The binder covered a patch on PTS fructose transporter subunit IIB formed by the exposed face of one helix, a neighboring loop and a stretch near the C-terminus. The patch was largely nonpolar, with polar and charged side chains along its edges.

Target sequence: MKKAKNDLKVVAITSCSVGIAHTYMNATAMENIAKKYDFSIHVEKQGQLGPEDAISSQEFAEADVIILCCGVAPLEPERFECYPDKIVEVEFDGMLKKPQMMEEKLKEKGVLID

Starting minibinder, 78 residues: SNSIRAIRIIIQIIFDIISIIEADKEFKEFVKEFIKKGGHKGDEDEEEFEEFLKIFPETFPKLFKKLQKHLKELREAL

Backbone model:
Amino acid sequence: MKKAKNDLKVVAITSCSVGIAHTYMNATAMENIAKKYDFSIHVEKQGQLGPEDAISSQEFAEADVIILCCGVAPLEPERFECYPDKIVEVEFDGMLKKPQMMEEKLKEKGVLID
Amino acid sequence: SNSIRAIRIIIQIIFDIISIIEADKEFKEFVKEFIKKGGHKGDEDEEEFEEFLKIFPETFPKLFKKLQKHLKELREAL
């Protein structure tokens, strides 16, 4: 049975210096994992023109997990750097090839029921 | 002004198009690599390919929807 802990709230940032396509692909991969384990996720995508679907400071505060899937340093890090215990880093280029690394890190955090 | 707004929207459209082109290139490169390995070199390679195939069909509609939104906004700005 693939489930997350009760009402798990995940937020994620994925960032790239050039085009935004890879961030959309990373977001889709993360959203598919959220569907697989039935948890909520909000993914902010950052590209050359700035953030899309921006995460508010309140959402970072309420989140159980903050995923950083970044090819470049994300904008406005003050929103999340005050919650270091929530942060899970996932390799920007690896998310498409091995999305299981996100699953493994979430299991290590104890937020998934497998 | 409408001129400045229209220019900003045009820039967004250019980046939308670039993003679609790059996603298509990444898809084609991944398929070529899978074929080069003979299609089924091992369970691990097949699993990676199947995950990739789930991602791309779901991503392209989102990229095209973004382009469509910006095209509509440009029409309204002109």

The binder's second helix laid Ile55, Phe56, Thr59 and Leu63 across the area around target Tyr24, Met25 and Thr28, while its first helix reached target Ala21, Met25, Gln48 and Leu49. Every structure and every shift in binding was computed, not measured.

The Q12M and F15G variant was predicted to be a weaker binder than the starting design. In the first helix, binder Phe15 had rested against target Gln48 and Leu49, and Gln12 had grazed Leu49. The variant could not be placed reliably. Glycine removes a side chain and tends to destabilize helices, but its effect was not separated from that of Q12M.

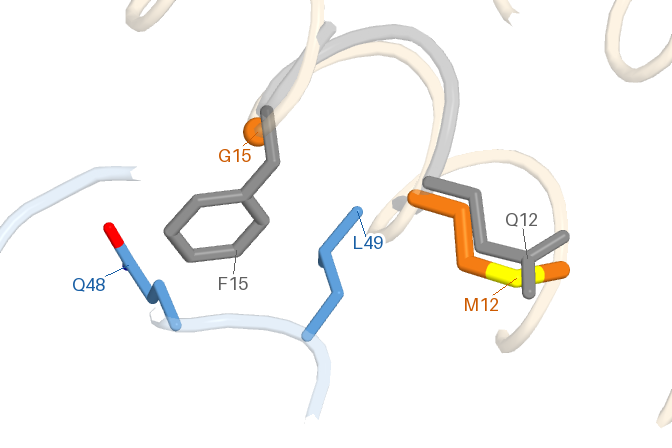
F15G and Q12M near target Gln48 and Leu49, with old side chains in gray, new ones in orange and target residues in blue. Dashes in these pictures mark polar contacts in a single prediction; the text goes by what most predictions agree on, which may be fewer bonds.

The E51R, I55V and K66R variant was expected to show weaker binding than the start. Binder Glu51 had touched target Pro99, Ile55 had nestled among target Met25, Thr28, Ala29 and Leu96, and Lys66 had lain against target Tyr24 while forming a salt bridge with target Glu52. No dependable pose emerged, though valine may have underfilled the space at position 55.

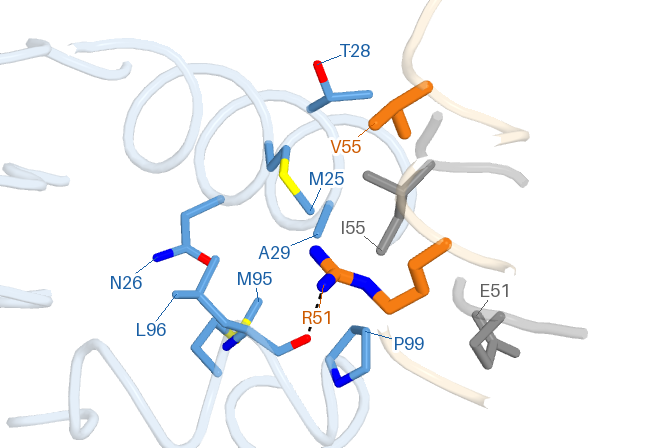
I55V and E51R with target Met25, Thr28, Ala29, Leu96 and Pro99.

I7K, compared with the start, produced looser modelled binding. Binder Ile7, in the first helix, had made no lasting target contact, and the variant's placement was uncertain, so contacts did not explain the loss. A charge there may have disturbed the binder's own packing.

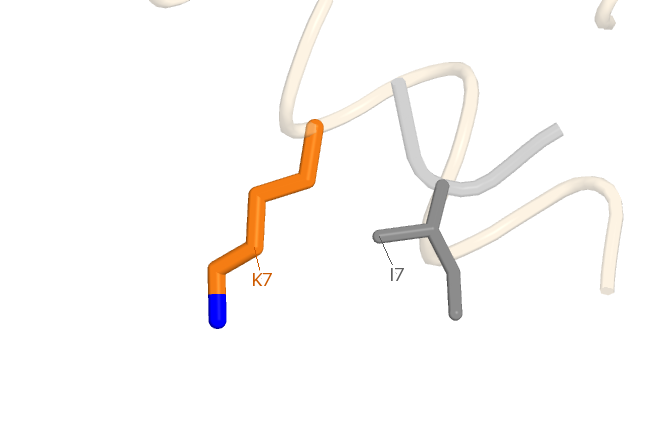
I7K, with the variant laid onto the earlier design's pose.

For F15L, E51A and I55F, the predicted verdict was unfavorable against the start. These changes shortened the side chains facing target Leu49 and Pro99 and enlarged the one beside target Ala29. The new ring may have crowded that site, but no trustworthy pose confirmed it.

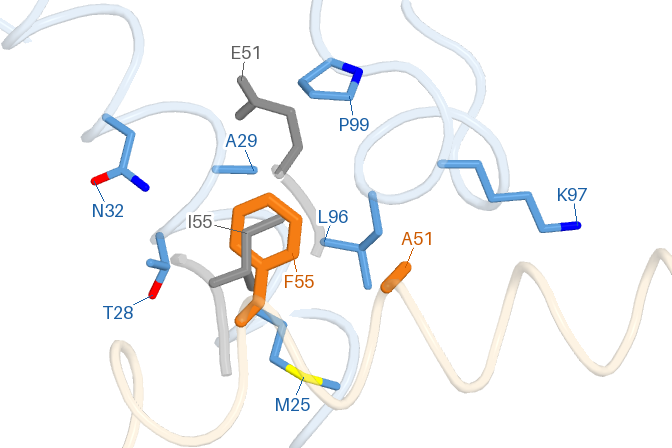
I55F and E51A with target Met25, Thr28, Ala29, Leu96 and Pro99.

The E51L variant was computed to be a worse binder than the start. Leucine might seem suited to target Pro99, which binder Glu51 had touched, yet the design found no settled position. The glutamate may have been useful for its charge, given the target lysines nearby.

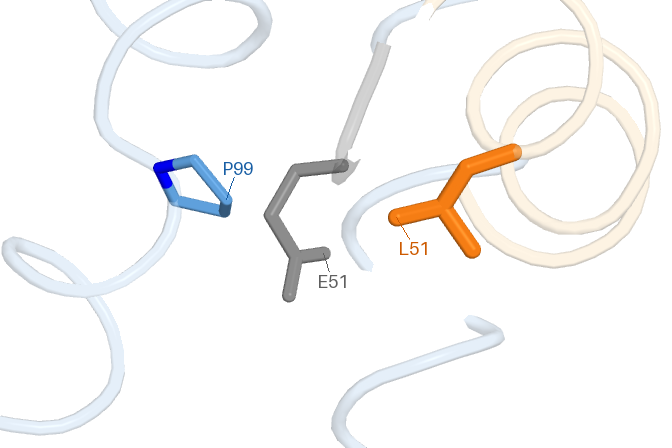
E51L laid onto the earlier design's pose, beside target Pro99.

The F15W, F56L and L63V variant was a weaker predicted binder than the start. Binder Phe15 had met the target loop at Gln48 and Leu49, while Phe56 and Leu63 had covered target Met25 and Tyr24, respectively. With these nonpolar contacts reshaped together and no reliable pose, the cause remained open.

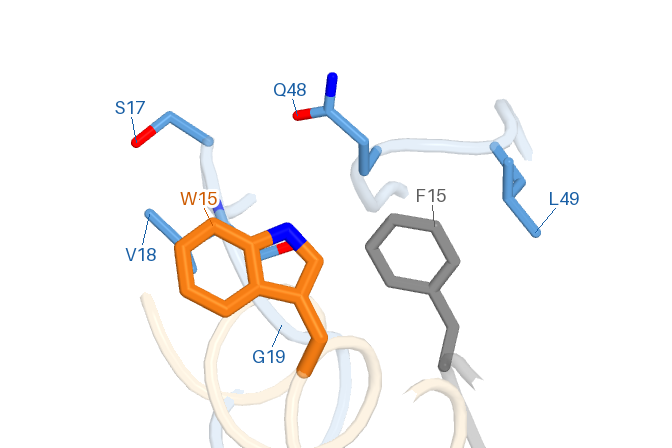
F15W laid onto the earlier design's pose, near target Val18, Gln48 and Leu49.

The S19D, E26D and E58D variant was expected to bind more weakly than the start. Binder Ser19 and Glu26 had touched target Ala21 and Met25, respectively, and binder Glu58 had leaned on target Thr28 and hydrogen-bonded to Asn32. The new arrangement was unresolved. Aspartate is short, charged and poor at forming helices, any of which could have hurt.

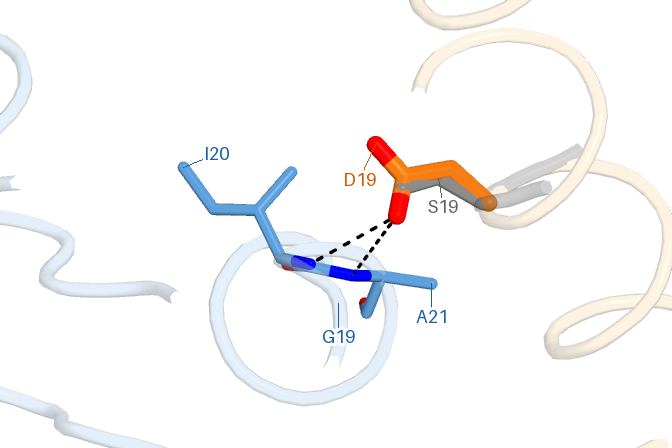
S19D beside target Gly19, Ile20 and Ala21.

S19A, E26I and A77L together produced far tighter predicted binding than the start. Binder Ile26 lay against target His22 as well as Met25, Ala19 only brushed target Ile20 and Ala21, and the unchanged binder Glu22 now met Ala21. Position 77 made no steady target contact before or after. Replacing a charge beside a methionine with a nonpolar side chain plausibly helped, although no design isolated it. All three changes were carried forward.

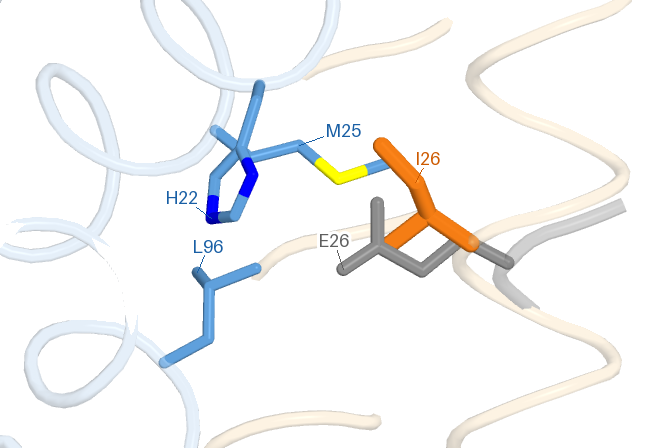
E26I with target His22, Met25 and Leu96.

For E48W and E58N, the computed verdict was unfavorable against the best design so far. In the second helix, binder Trp48 settled on target Lys97, where Glu48 had only skimmed Lys97, Lys98 and Gln100. Binder Asn58, however, hardly reached target Thr28 and lost the hydrogen bond to Asn32, suggesting that it was too short.

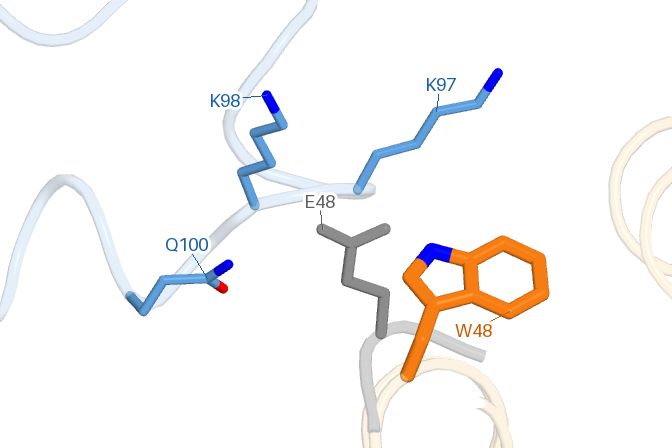
E48W with target Lys97, Lys98 and Gln100.

The F15V and A19F variant was modelled as a far worse binder than the best design so far. It had no credible pose. Binder Ala19 had sat close to target Ile20 and Ala21, where a phenyl ring may not have fitted, and valine at 15 could have weakened the helix facing target Leu49.

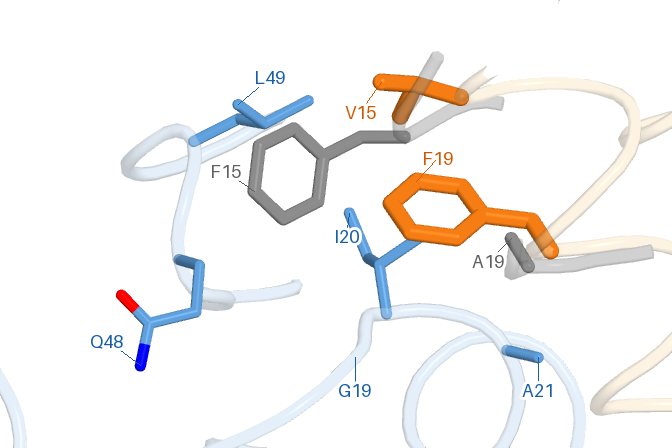
A19F and F15V with target Ile20, Ala21, Gln48 and Leu49.

The F56H and E58Q variant was predicted to be a stronger binder than the best design so far. Binder Gln58 kept both the contact with target Thr28 and the hydrogen bond to Asn32. Binder His56 gave up the phenylalanine's contact with target Met25, while Ile26 gained one with target Ala21. Keeping glutamate's reach without its charge may have helped, but either change could have been responsible. Both were kept.

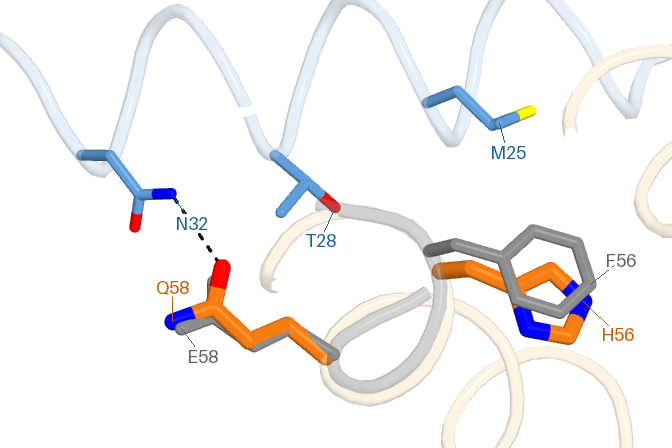
E58Q and F56H with target Met25, Thr28 and Asn32.

The F15L, F27W and F30K variant was expected to show weaker binding than the best design so far. Contacts thinned along the binder's first helix: Leu15 held target Leu49 but not Gln48, Trp27 lost a faint touch on target Met25, and Ile26 left target Ala21. Binder Phe30 had covered target Leu96 and Lys97, whereas Lys30 merely grazed Lys97, perhaps repelled by its like charge.

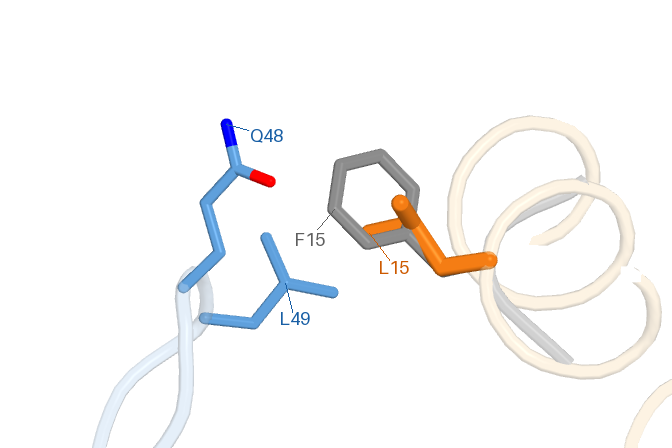
F15L with target Gln48 and Leu49.

F30M, compared with the best design so far, produced tighter computed binding. Binder Met30 covered the same target residues, Leu96 and Lys97, and binder Lys66 regained a contact with target Tyr24 seen at the start. A flexible nonpolar chain may have fitted this spot better than a rigid ring. The change was carried forward.

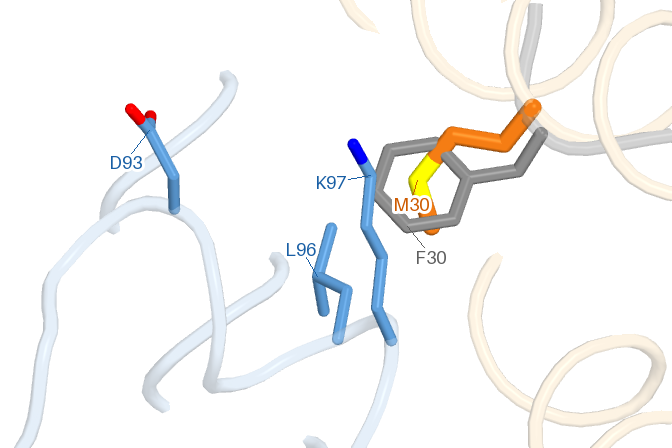
F30M with target Asp93, Leu96 and Lys97.

For A6I, I20L and I35E, the predicted verdict was neutral against the best design so far. None of these first-helix binder positions steadily touched the target before or after, consistent with the lack of effect. The changes were not kept.

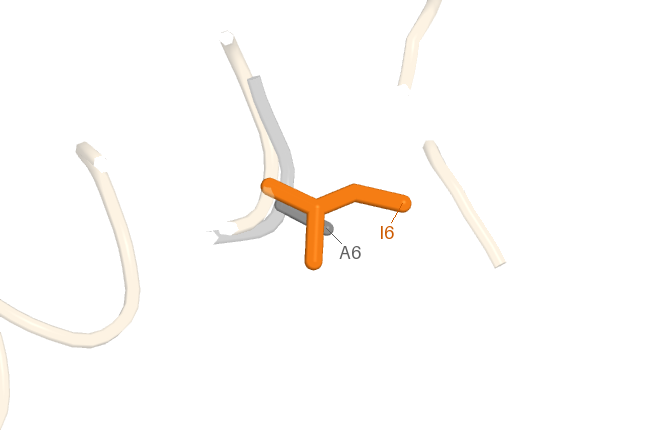
A6I in the binder.

The F15A and K65R variant was modelled as about as good a binder as the best design so far. Binder Ala15 retained only a light touch on target Leu49, and position 65 had no steady partner on the target in either form. Binder Glu48 gained contact with target Gln100, while Lys66 lost its packing against target Glu52. The ring at 15 thus seemed dispensable in this background, though neither change was adopted.

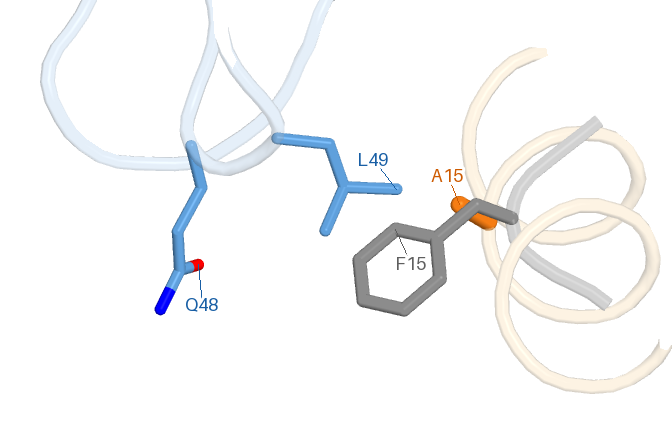
F15A with target Gln48 and Leu49.

The L63I variant was predicted to be a far weaker binder than the best design so far. Binder Ile63 still touched target Tyr24, as leucine had, while binder Lys66 gained a hydrogen bond to Tyr24 and stopped packing against target Glu52. These small shifts did not explain so large a loss. Branching next to the backbone may have altered how the helix sat over the tyrosine.

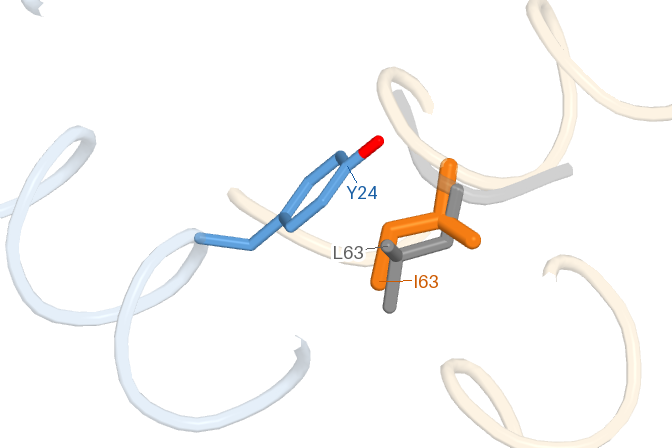
L63I beside target Tyr24.

The best design overall carried S19A, E26I, F30M, F56H, E58Q and A77L. It was predicted to bind far better than the start, with a confidently modelled interface.

Final sequence: SNSIRAIRIIIQIIFDIIAIIEADKIFKEMVKEFIKKGGHKGDEDEEEFEEFLKIHPQTFPKLFKKLQKHLKELRELL

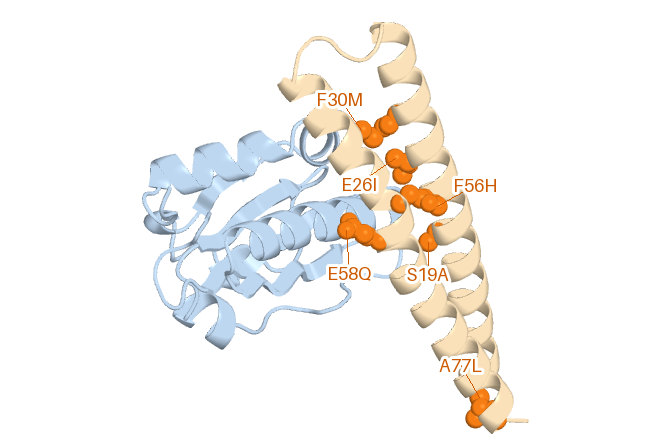
The whole final complex, with the target in pale blue, the binder in pale orange and side chains that differ from the start as orange spheres.

The predictions favored a binder whose second helix covered target Tyr24, Met25 and Thr28. Binder Ile55 and Leu63 supplied nonpolar packing, and Thr59 added a hydrogen bond to target Thr28. Binder Lys62 and Lys66 lay against target Tyr24 and formed salt bridges with Glu31 and Glu52, respectively, although positions 59 and 62 were never varied. Position 58 appeared to need a polar side chain long enough to reach target Asn32, such as glutamine.

On the first helix, the favored designs had a small residue at 19, nonpolar Ile26 against target His22 and Met25, and flexible Met30 against target Leu96 and Lys97, with binder Glu33 pairing with that lysine. Binder Phe15 covered target Gln48 and Leu49 but seemed less important. Single changes argued against isoleucine at 63, leucine at 51 and lysine at 7. Less certainly, combined changes argued against bulk or charge at 19, lysine at 30, resizing Ile55 and shortening the side chain at 58.